# Reading an antibody interface with HPr

The surface this antibody Fv covers on HPr, a phosphocarrier protein from Bacillota, is mostly helical. One helix displays several basic side chains, another several acidic ones, and loops and a strand complete the site. All structures and binding outcomes here are computed rather than measured.

Target sequence: MKKVRITLNRDEGLHARAASLFVKKASRYLSDIKIVKENNEYEAKSILGIMSLGAIQGDQITLVASGEDEEDAIYELSSFLQKNV

Starting design: VH: QVQLVESGGGVVRPGRSLRLSCAASGFTISDYQMNWVRQAPGKGLEWVAYILGWRSYSHYRDSVKGRFTISRDDSKNTLYLQMNSLRTEDTAVYYCARDPHRYSRRRSLKLIEPVWGLGTTVTVSS VL: DIVMTQSPLSLSVTPGEPASISCRSSQSLSDSDIGDPVDWYLQKPGHSPQLLIYLASRRASGVPDRFSGSGSGTEYTLKISRVEAEDVGVYYCMQDFDVSATFGQGTKLEIK

The predicted pose of the binder on its target:
């Protein structure tokens, strides 16, 4: 299991296109992937989960991956969030 | 062995409907992104839609959005494309394909074996 | 949608000679983390497409080493060092960068 804490620095948030692309990328990993925000867990491979996240600038979230490709999943997905959210 | 077999193609008039099926064997269809790709006679390849593994999120090319629905039945290990309000420009061979992309670190890339069916022909003409 | 423009659209090659096919994208496809999500497919006459190259430069399993891919940004190239008769067909580039995948127009390769 790998975790990374991310502070969202952009004011654009997870909009429909960015959310769709994030879910597509997450779904290509075998690992189970979750985002934790304010003690709530959200399924990273679920568009409904990601749209429900409500992440805005300044929020802290934790990306959690568990599986054989967990390190690669964390690396790509955390970078995506920092670049686009 | 891993295999995809499409069926349900045919000749229909504009405005009618068809449902394409793609039976998968040798793997569990719900674990993977699955795609429909079409090819009009004498033309190039055109992506139509995908459905993501497990969570069933789907995405469509703009020209079919609202008319086509991709779905799967996990109990039958089968992918579907419901095509409504068919137009002559929908005439094509329709392929189903298992998405080959699984990413690992750039230094140790992993690729799932790509799998394509043989295609099923849809002809929309008056 | 991202437009993929192939050049040339047709090639006629003597066996044993090299071939080169280019693909230009309407926007940069390079990603610092995963590379360049550009695939190359070959569709032989009467067959389904087969993957040759993924991530711009990686050969798929069973693809001969005479096939190579390169490029970044908006410019991608497929090269065949020595064309063989079995290489005839239509070659497509495809971007897998965006939510909607798009193919190039195709390049038909024929033997002289």
């Amino acid at each position: 299991m790998k975790k990374v804490r991310i502070t969202l620095n952009r004011d654009e948030g997870l909009h429909a296109r960015a959310a769709s692309l994030f879910v597509k990328k997450a779904s290509r990993y075998l690992s189970d992937i979750k985002i934790v925000k304010e003690n709530n867990e959200y399924e990273a491979k679920s568009i409904l989960g990601i749209m429900s996240l409500g992440a805005i600038q300044g929020d802290q979230i934790t990306l959690v991956a568990s599986g054989e490709d967990e390190e690669d999943a964390i690396y790509e997905l955390s970078s995506f969030l920092q670049k686009n959210v | 062995q891993v295999q995809l077999v499409e069926s349900g193609g045919g000749v229909v008039r504009p405005g009618r409907s068809l449902r394409l099926s793609c039976a998968a064997s040798g793997f569990t269809i719900s674990d993977y992104q699955m795609n429909w790709v079409r090819q009009a006679p004498g033309k190039g390849l055109e992506w139509v839609a995908y459905i993501l593994g497990w969570r069933s999120y789907s995405h469509y090319r703009d020209s079919v959005k609202g008319r086509f629905t991709i779905s799967r039945d996990d109990s039958k290990n089968t992918l579907y494309l419901q095509m409504n309000s068919l137009r002559t420009e929908d005439t094509a061979v329709y392929y189903c394909a298992r998405d080959p992309h699984r990413y690992s670190r750039r230094r140790s890339l992993k690729l799932i074996e790509p799998v394509w069916g043989l295609g099923t022909t849809v002809t929309v003409s008056s | 949608d991202i437009v993929m423009t192939q050049s040339p659209l047709s090639l006629s090659v003597t066996p044993g000679e090299p071939a080169s096919i280019s693909c230009r994208s309407s926007q940069s496809l390079s990603d610092s983390d995963i590379g360049d999500p550009v695939d190359w497919y070959l569709q032989k006459p009467g067959h389904s497409p087969q993957l040759l190259i993924y991530l711009a430069s990686r050969r798929a399993s069973g693809v001969p080493d005479r096939f190579s891919g390169s490029g970044s940004g908006t410019e991608y190239t497929l090269k065949i060092s020595r064309v063989e008769a079995e290489d005839v067909g239509v070659y497509y580039c495809m971007q897998d960068f965006d939510v909607s995948a798009t193919f190039g127009q195709g390049t038909k390769l024929e033997i002289k």

Numbering runs sequentially along each chain, not by an antibody scheme. Each variant is compared with the baseline, the best design so far.

## Variant 1

How would you characterise the effect of light-chain D33N on binding?

Prediction: Neutral, so the baseline stays. Asparagine keeps the hydrogen bond to target S79 and packs against Y75 and E76, but loses aspartate's hydrogen bond to Y75 and salt bridge with K83. The charge here seems dispensable.

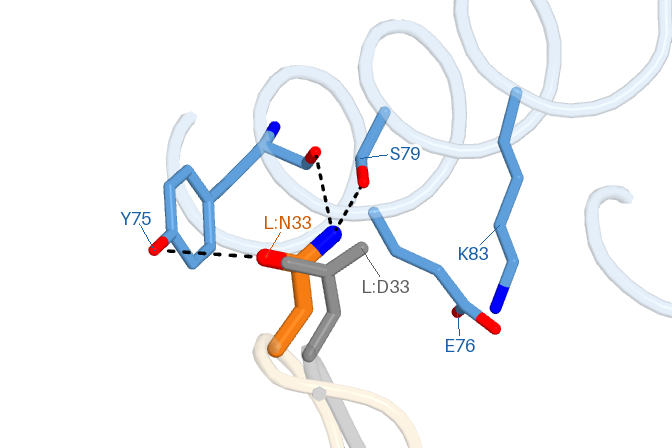
Light-chain D33N with target Y75, E76, S79 and K83, showing the old side chain in gray, the new in orange and target residues in blue. Throughout, dashed lines are the polar contacts of just the one model drawn; the text goes by what most predictions agree on, which may be fewer bonds.

## Variant 2

Would light-chain S32K be a step backward?

Prediction: No, more like standing still, and it is not kept. Serine hydrogen-bonds to target K83, whereas lysine only grazes it, suggesting that this bond contributes little.

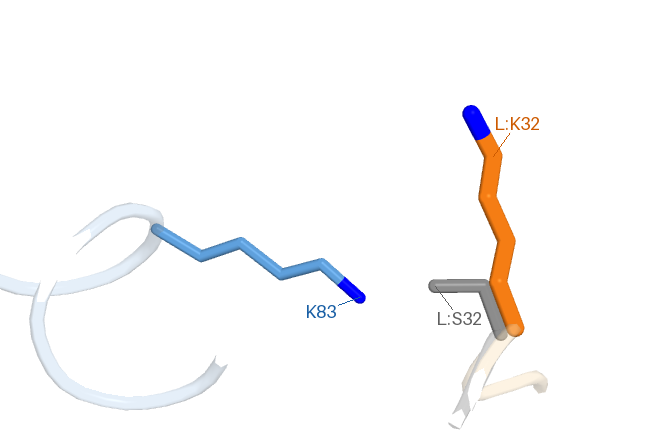
Light-chain S32K with target K83.

## Variant 3

Does heavy-chain Q33K improve or worsen binding?

Prediction: It worsens it greatly and is dropped. Glutamine lightly touches target K24 and R28. The variant cannot be placed reliably, but a lysine beside these positive residues would plausibly be repelled.

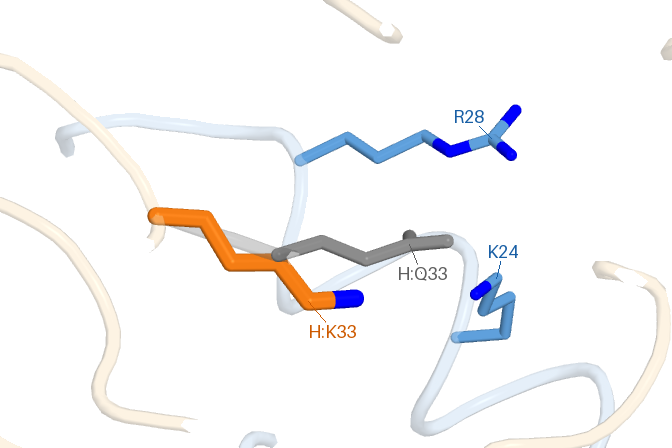
Heavy-chain Q33K with target K24 and R28.

## Variant 4

Is heavy-chain R105K with light-chain V99F bad news for binding?

Prediction: Yes, it is bad news, and neither is kept. In the baseline, heavy-chain R105 forms salt bridges with target E71 and D72, while light-chain V99 rests against target S20 and L21. The variant has no dependable pose, and this pair alone cannot separate the two effects.

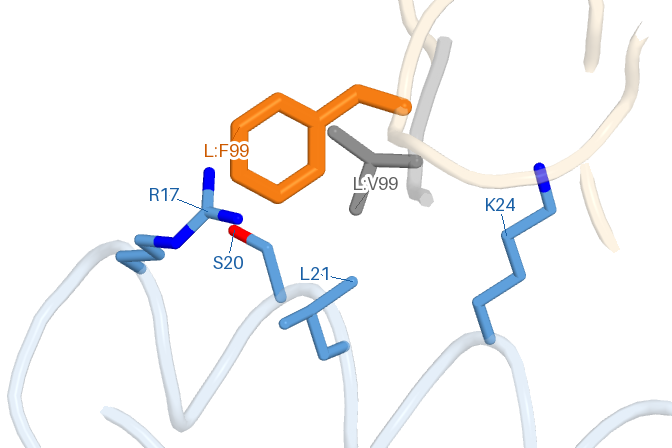
Light-chain V99F with target R17, S20, L21 and K24.

## Variant 5

What is the expected effect of heavy-chain R105K alone?

Prediction: Essentially none, so the baseline stands. Lysine loses the salt bridges with target E71 and D72 and merely brushes Y75. The setback in variant 4 therefore probably comes from light-chain V99F, perhaps too bulky for its site, or from the combination.

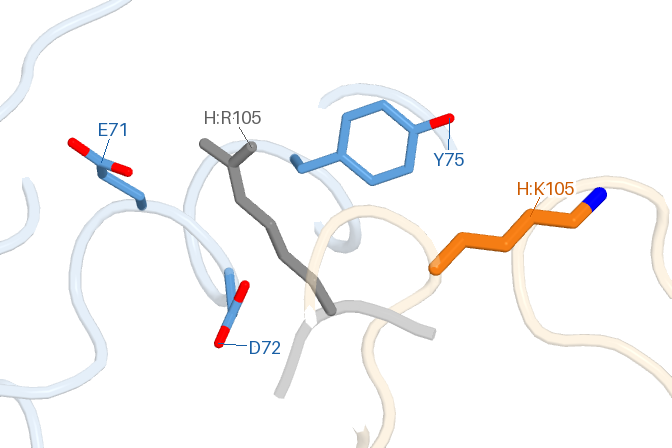
Heavy-chain R105K with target E71, D72 and Y75.

## Variant 6

How would you characterise the effect of heavy-chain R105H?

Prediction: Neutral, and it is not adopted. Histidine gives up the salt bridges and only skims target D72, while neighbouring heavy-chain R106 gains a backbone hydrogen bond to that residue. Arginine again looks replaceable here.

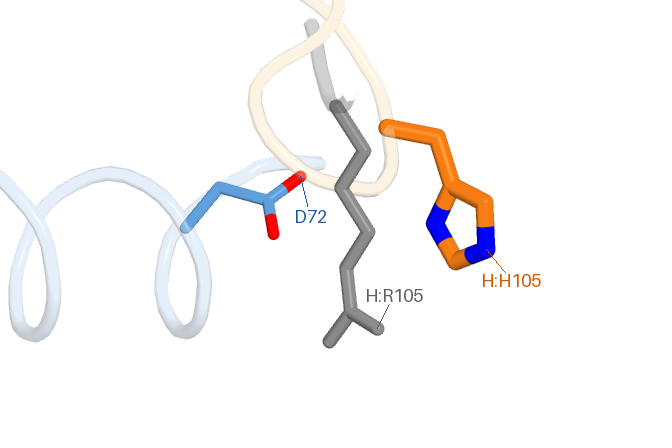
Heavy-chain R105H with target D72, the old binder overlaid on the new pose.

## Variant 7

Would light-chain D96L be a step backward?

Prediction: Yes, binding worsens sharply, and aspartate stays. It forms salt bridges with target K24 and R28, which leucine cannot do. No trustworthy pose emerges, but depriving those charges of a partner is the likely cost.

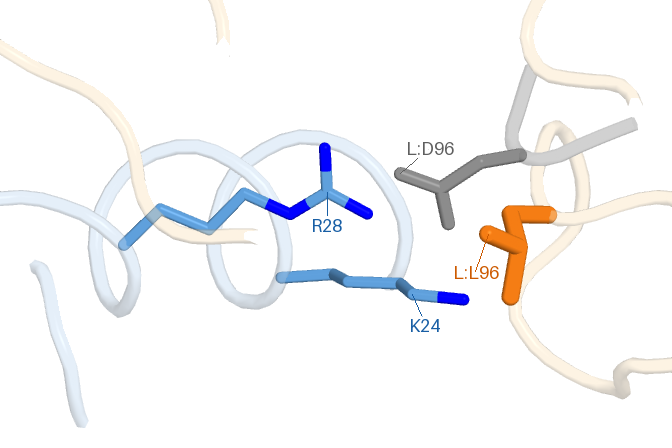
Light-chain D96L with target K24 and R28.

## Variant 8

Does heavy-chain Y57I improve or worsen binding?

Prediction: It worsens it and is set aside. Tyrosine hydrogen-bonds to target S20 and lies against S20 and I47. The variant's placement is uncertain, but isoleucine lacks both the hydroxyl and the ring's reach, which may explain the decline.

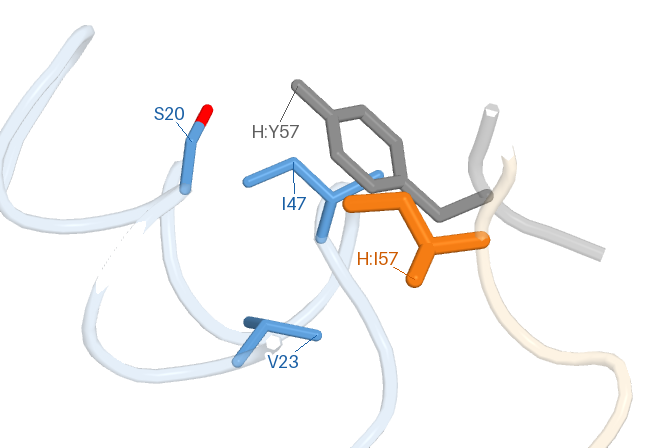
Heavy-chain Y57I with target S20, V23 and I47.

## Variant 9

Are heavy-chain Y57K and H101K together bad news for binding?

Prediction: Yes, and both are discarded. The pair replaces the tyrosine contacting target S20 and I47 and the histidine resting on target R28. Lost ring packing or added positive charge could be responsible, but the pose is unreliable and neither mutation is tested alone.

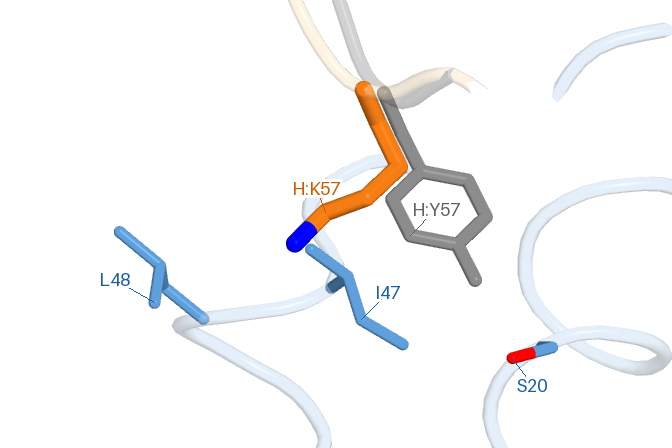
Heavy-chain Y57K with target S20, I47 and L48, the variant overlaid on the earlier design's pose.

## Variant 10

What is the expected effect of heavy-chain Y103Q?

Prediction: No appreciable effect, so tyrosine remains. It hydrogen-bonds to target R28 and packs against R28 and Y29, while glutamine makes only glancing contact with Y29, D69 and D72. Even a well-connected ring can apparently be optional.

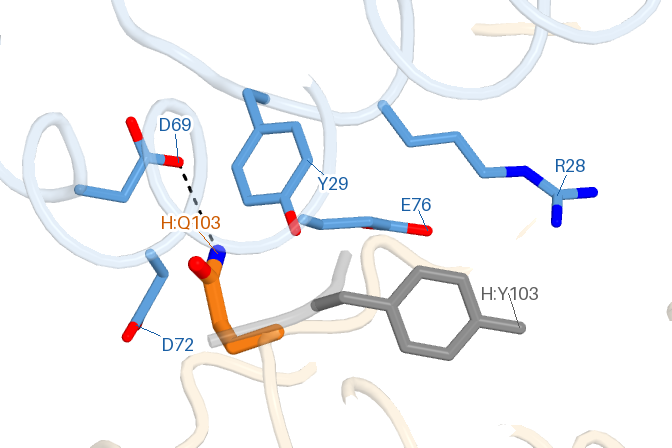
Heavy-chain Y103Q with target R28, Y29, D69, D72 and E76.

## Variant 11

How would you characterise the combined effect of heavy-chain H101L and R102Y?

Prediction: Unfavourable; binding suffers and the baseline holds. Both original residues lean on target R28, and the arginine also hydrogen-bonds to its backbone and contacts target L30. The replacements may disturb this fit, although the pose is uncertain and neither can be singled out.

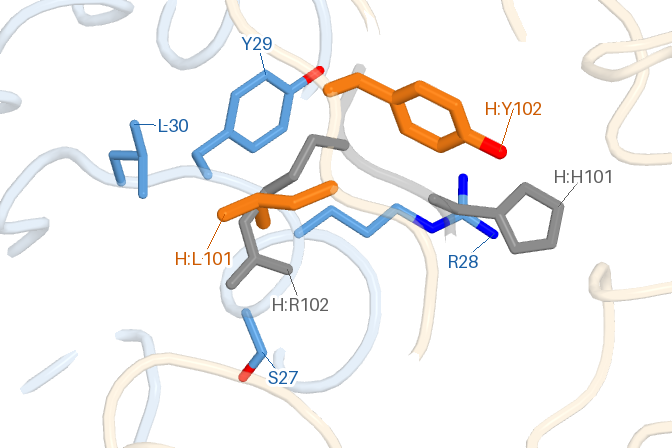
Heavy-chain H101L and R102Y with target S27, R28, Y29 and L30.

## Variant 12

Would heavy-chain Y50R be a step backward?

Prediction: Yes, a large one, and it is rejected. Tyrosine lies against target K24, and aromatic rings suit both lysine's hydrocarbon stem and its charge. The variant lacks a reliable pose, but losing the ring, perhaps compounded by charge repulsion, is a plausible cause.

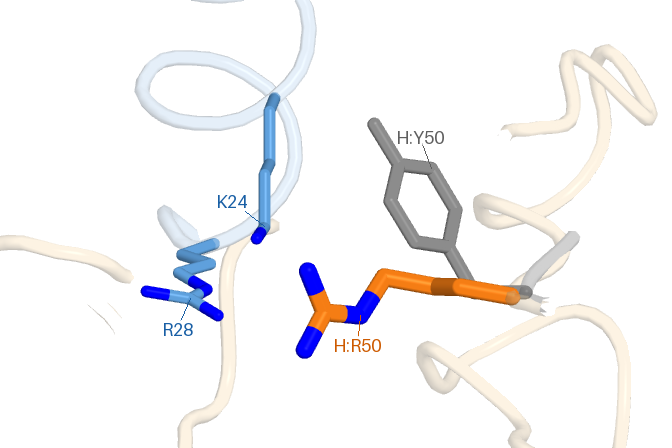
Heavy-chain Y50R with target K24 and R28, the variant overlaid on the earlier design's pose.

## Variant 13

Does light-chain A101L improve or worsen binding?

Prediction: It improves it and enters the baseline. Alanine in CDR-L3 makes no consistent target contact, whereas leucine just reaches target K24. Meanwhile, light-chain V99 loses its backbone hydrogen bond to that lysine, and heavy-chain Y103 its packing against target Y29. Leucine may fill spare space, but the contacts do not clearly explain the gain.

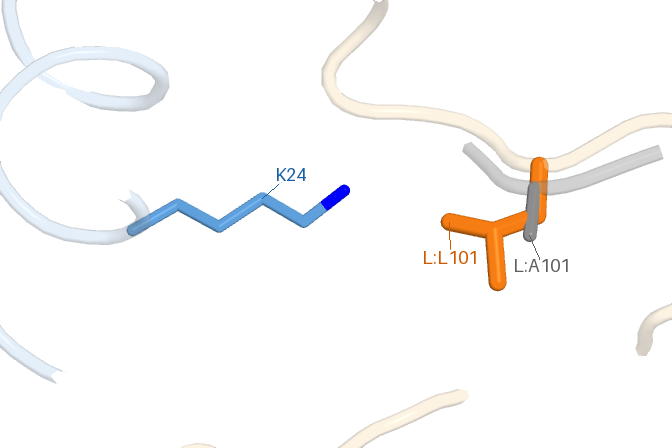
Light-chain A101L with target K24.

## Variant 14

Is heavy-chain Y50T bad news for binding?

Prediction: Yes, very bad news, so tyrosine stays. Threonine loses the packing against target K24. Heavy-chain W54 also comes off target S27, and light-chain D33 loses its hydrogen bond to target Y75; new contacts with target K25 and Y29 apparently cannot compensate. Since uncharged threonine and charged arginine both fare poorly, the ring itself probably matters.

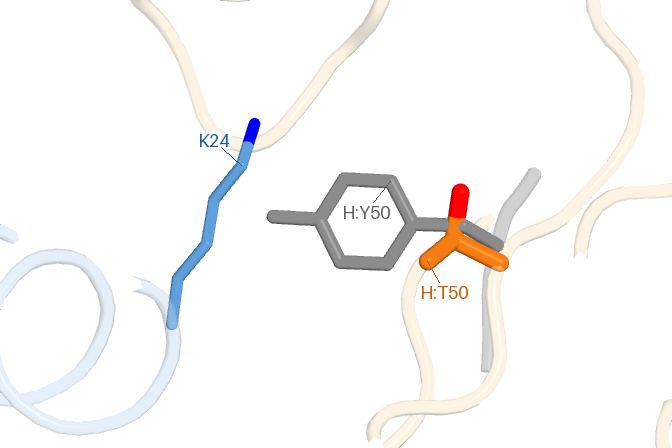
Heavy-chain Y50T with target K24.

## Variant 15

What is the expected effect of light-chain S30L?

Prediction: It is expected to enhance binding and is carried forward. Neither serine nor leucine steadily touches the target. Adjacent light-chain D31 gains a salt bridge with target K25 but also nears the like-charged E76, and light-chain S32 loses its hydrogen bond to target K83. The benefit may be indirect, through a shift in CDR-L1.

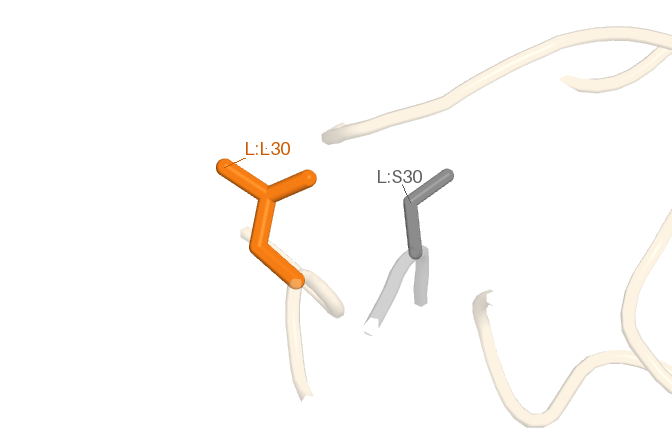
Light-chain S30L, with no target residue near enough to draw.

## Variant 16

How would you characterise the combined effect of heavy-chain D31S and R105Y?

Prediction: Favourable; binding improves and both are kept. Serine brushes target S27 and L30, where aspartate has no lasting contact. In this baseline, the arginine makes a backbone hydrogen bond to target D72 and packs against Y75; tyrosine preserves both and adds packing against D72. Removing the aspartate's charge or adding a ring could help, but neither is isolated.

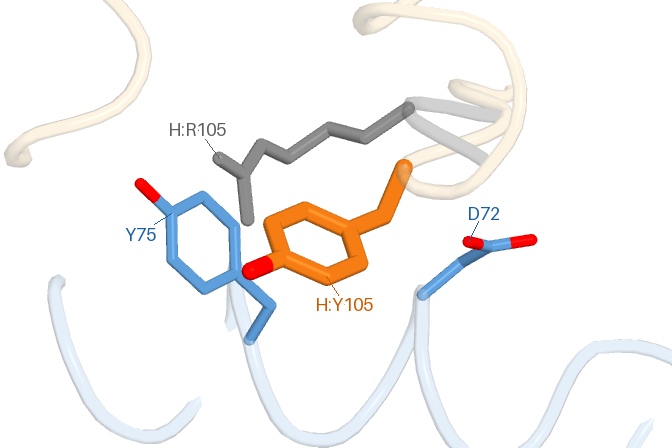
Heavy-chain R105Y with target D72 and Y75.

## The overall best design

Variant 16, carrying heavy-chain D31S and R105Y and light-chain S30L and A101L, is predicted to bind far better than the start.

Final sequence: VH: QVQLVESGGGVVRPGRSLRLSCAASGFTISSYQMNWVRQAPGKGLEWVAYILGWRSYSHYRDSVKGRFTISRDDSKNTLYLQMNSLRTEDTAVYYCARDPHRYSYRRSLKLIEPVWGLGTTVTVSS VL: DIVMTQSPLSLSVTPGEPASISCRSSQSLLDSDIGDPVDWYLQKPGHSPQLLIYLASRRASGVPDRFSGSGSGTEYTLKISRVEAEDVGVYYCMQDFDVSLTFGQGTKLEIK

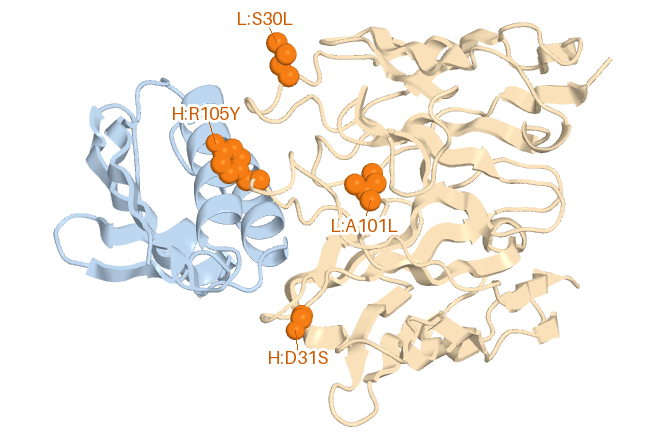
The whole final complex, with the target pale blue, the binder pale orange and side chains that differ from the start as orange spheres.

## What this target wants from a binder

The predictions favour acidic and aromatic partners for target K24 and R28. Light-chain D96 forms salt bridges with both, heavy-chain Y50 lies against the lysine, and heavy-chain D99, never varied, pairs with the arginine. They also favour retaining heavy-chain Y57 near target I47 and, on the weaker evidence of paired mutations, heavy-chain H101 and R102 and a compact light-chain V99.

Around this core, the models prefer leucine at light-chain positions 30 and 101, and heavy-chain S31 together with Y105. Light-chain positions 32 and 33 and heavy-chain positions 103 and 105 tolerate the replacements tried, despite losing polar contacts.

The predictions argue most strongly against making light-chain D96 hydrophobic, removing the ring of heavy-chain Y50, or placing positive charge beside target K24 and R28, as at heavy-chain position 33.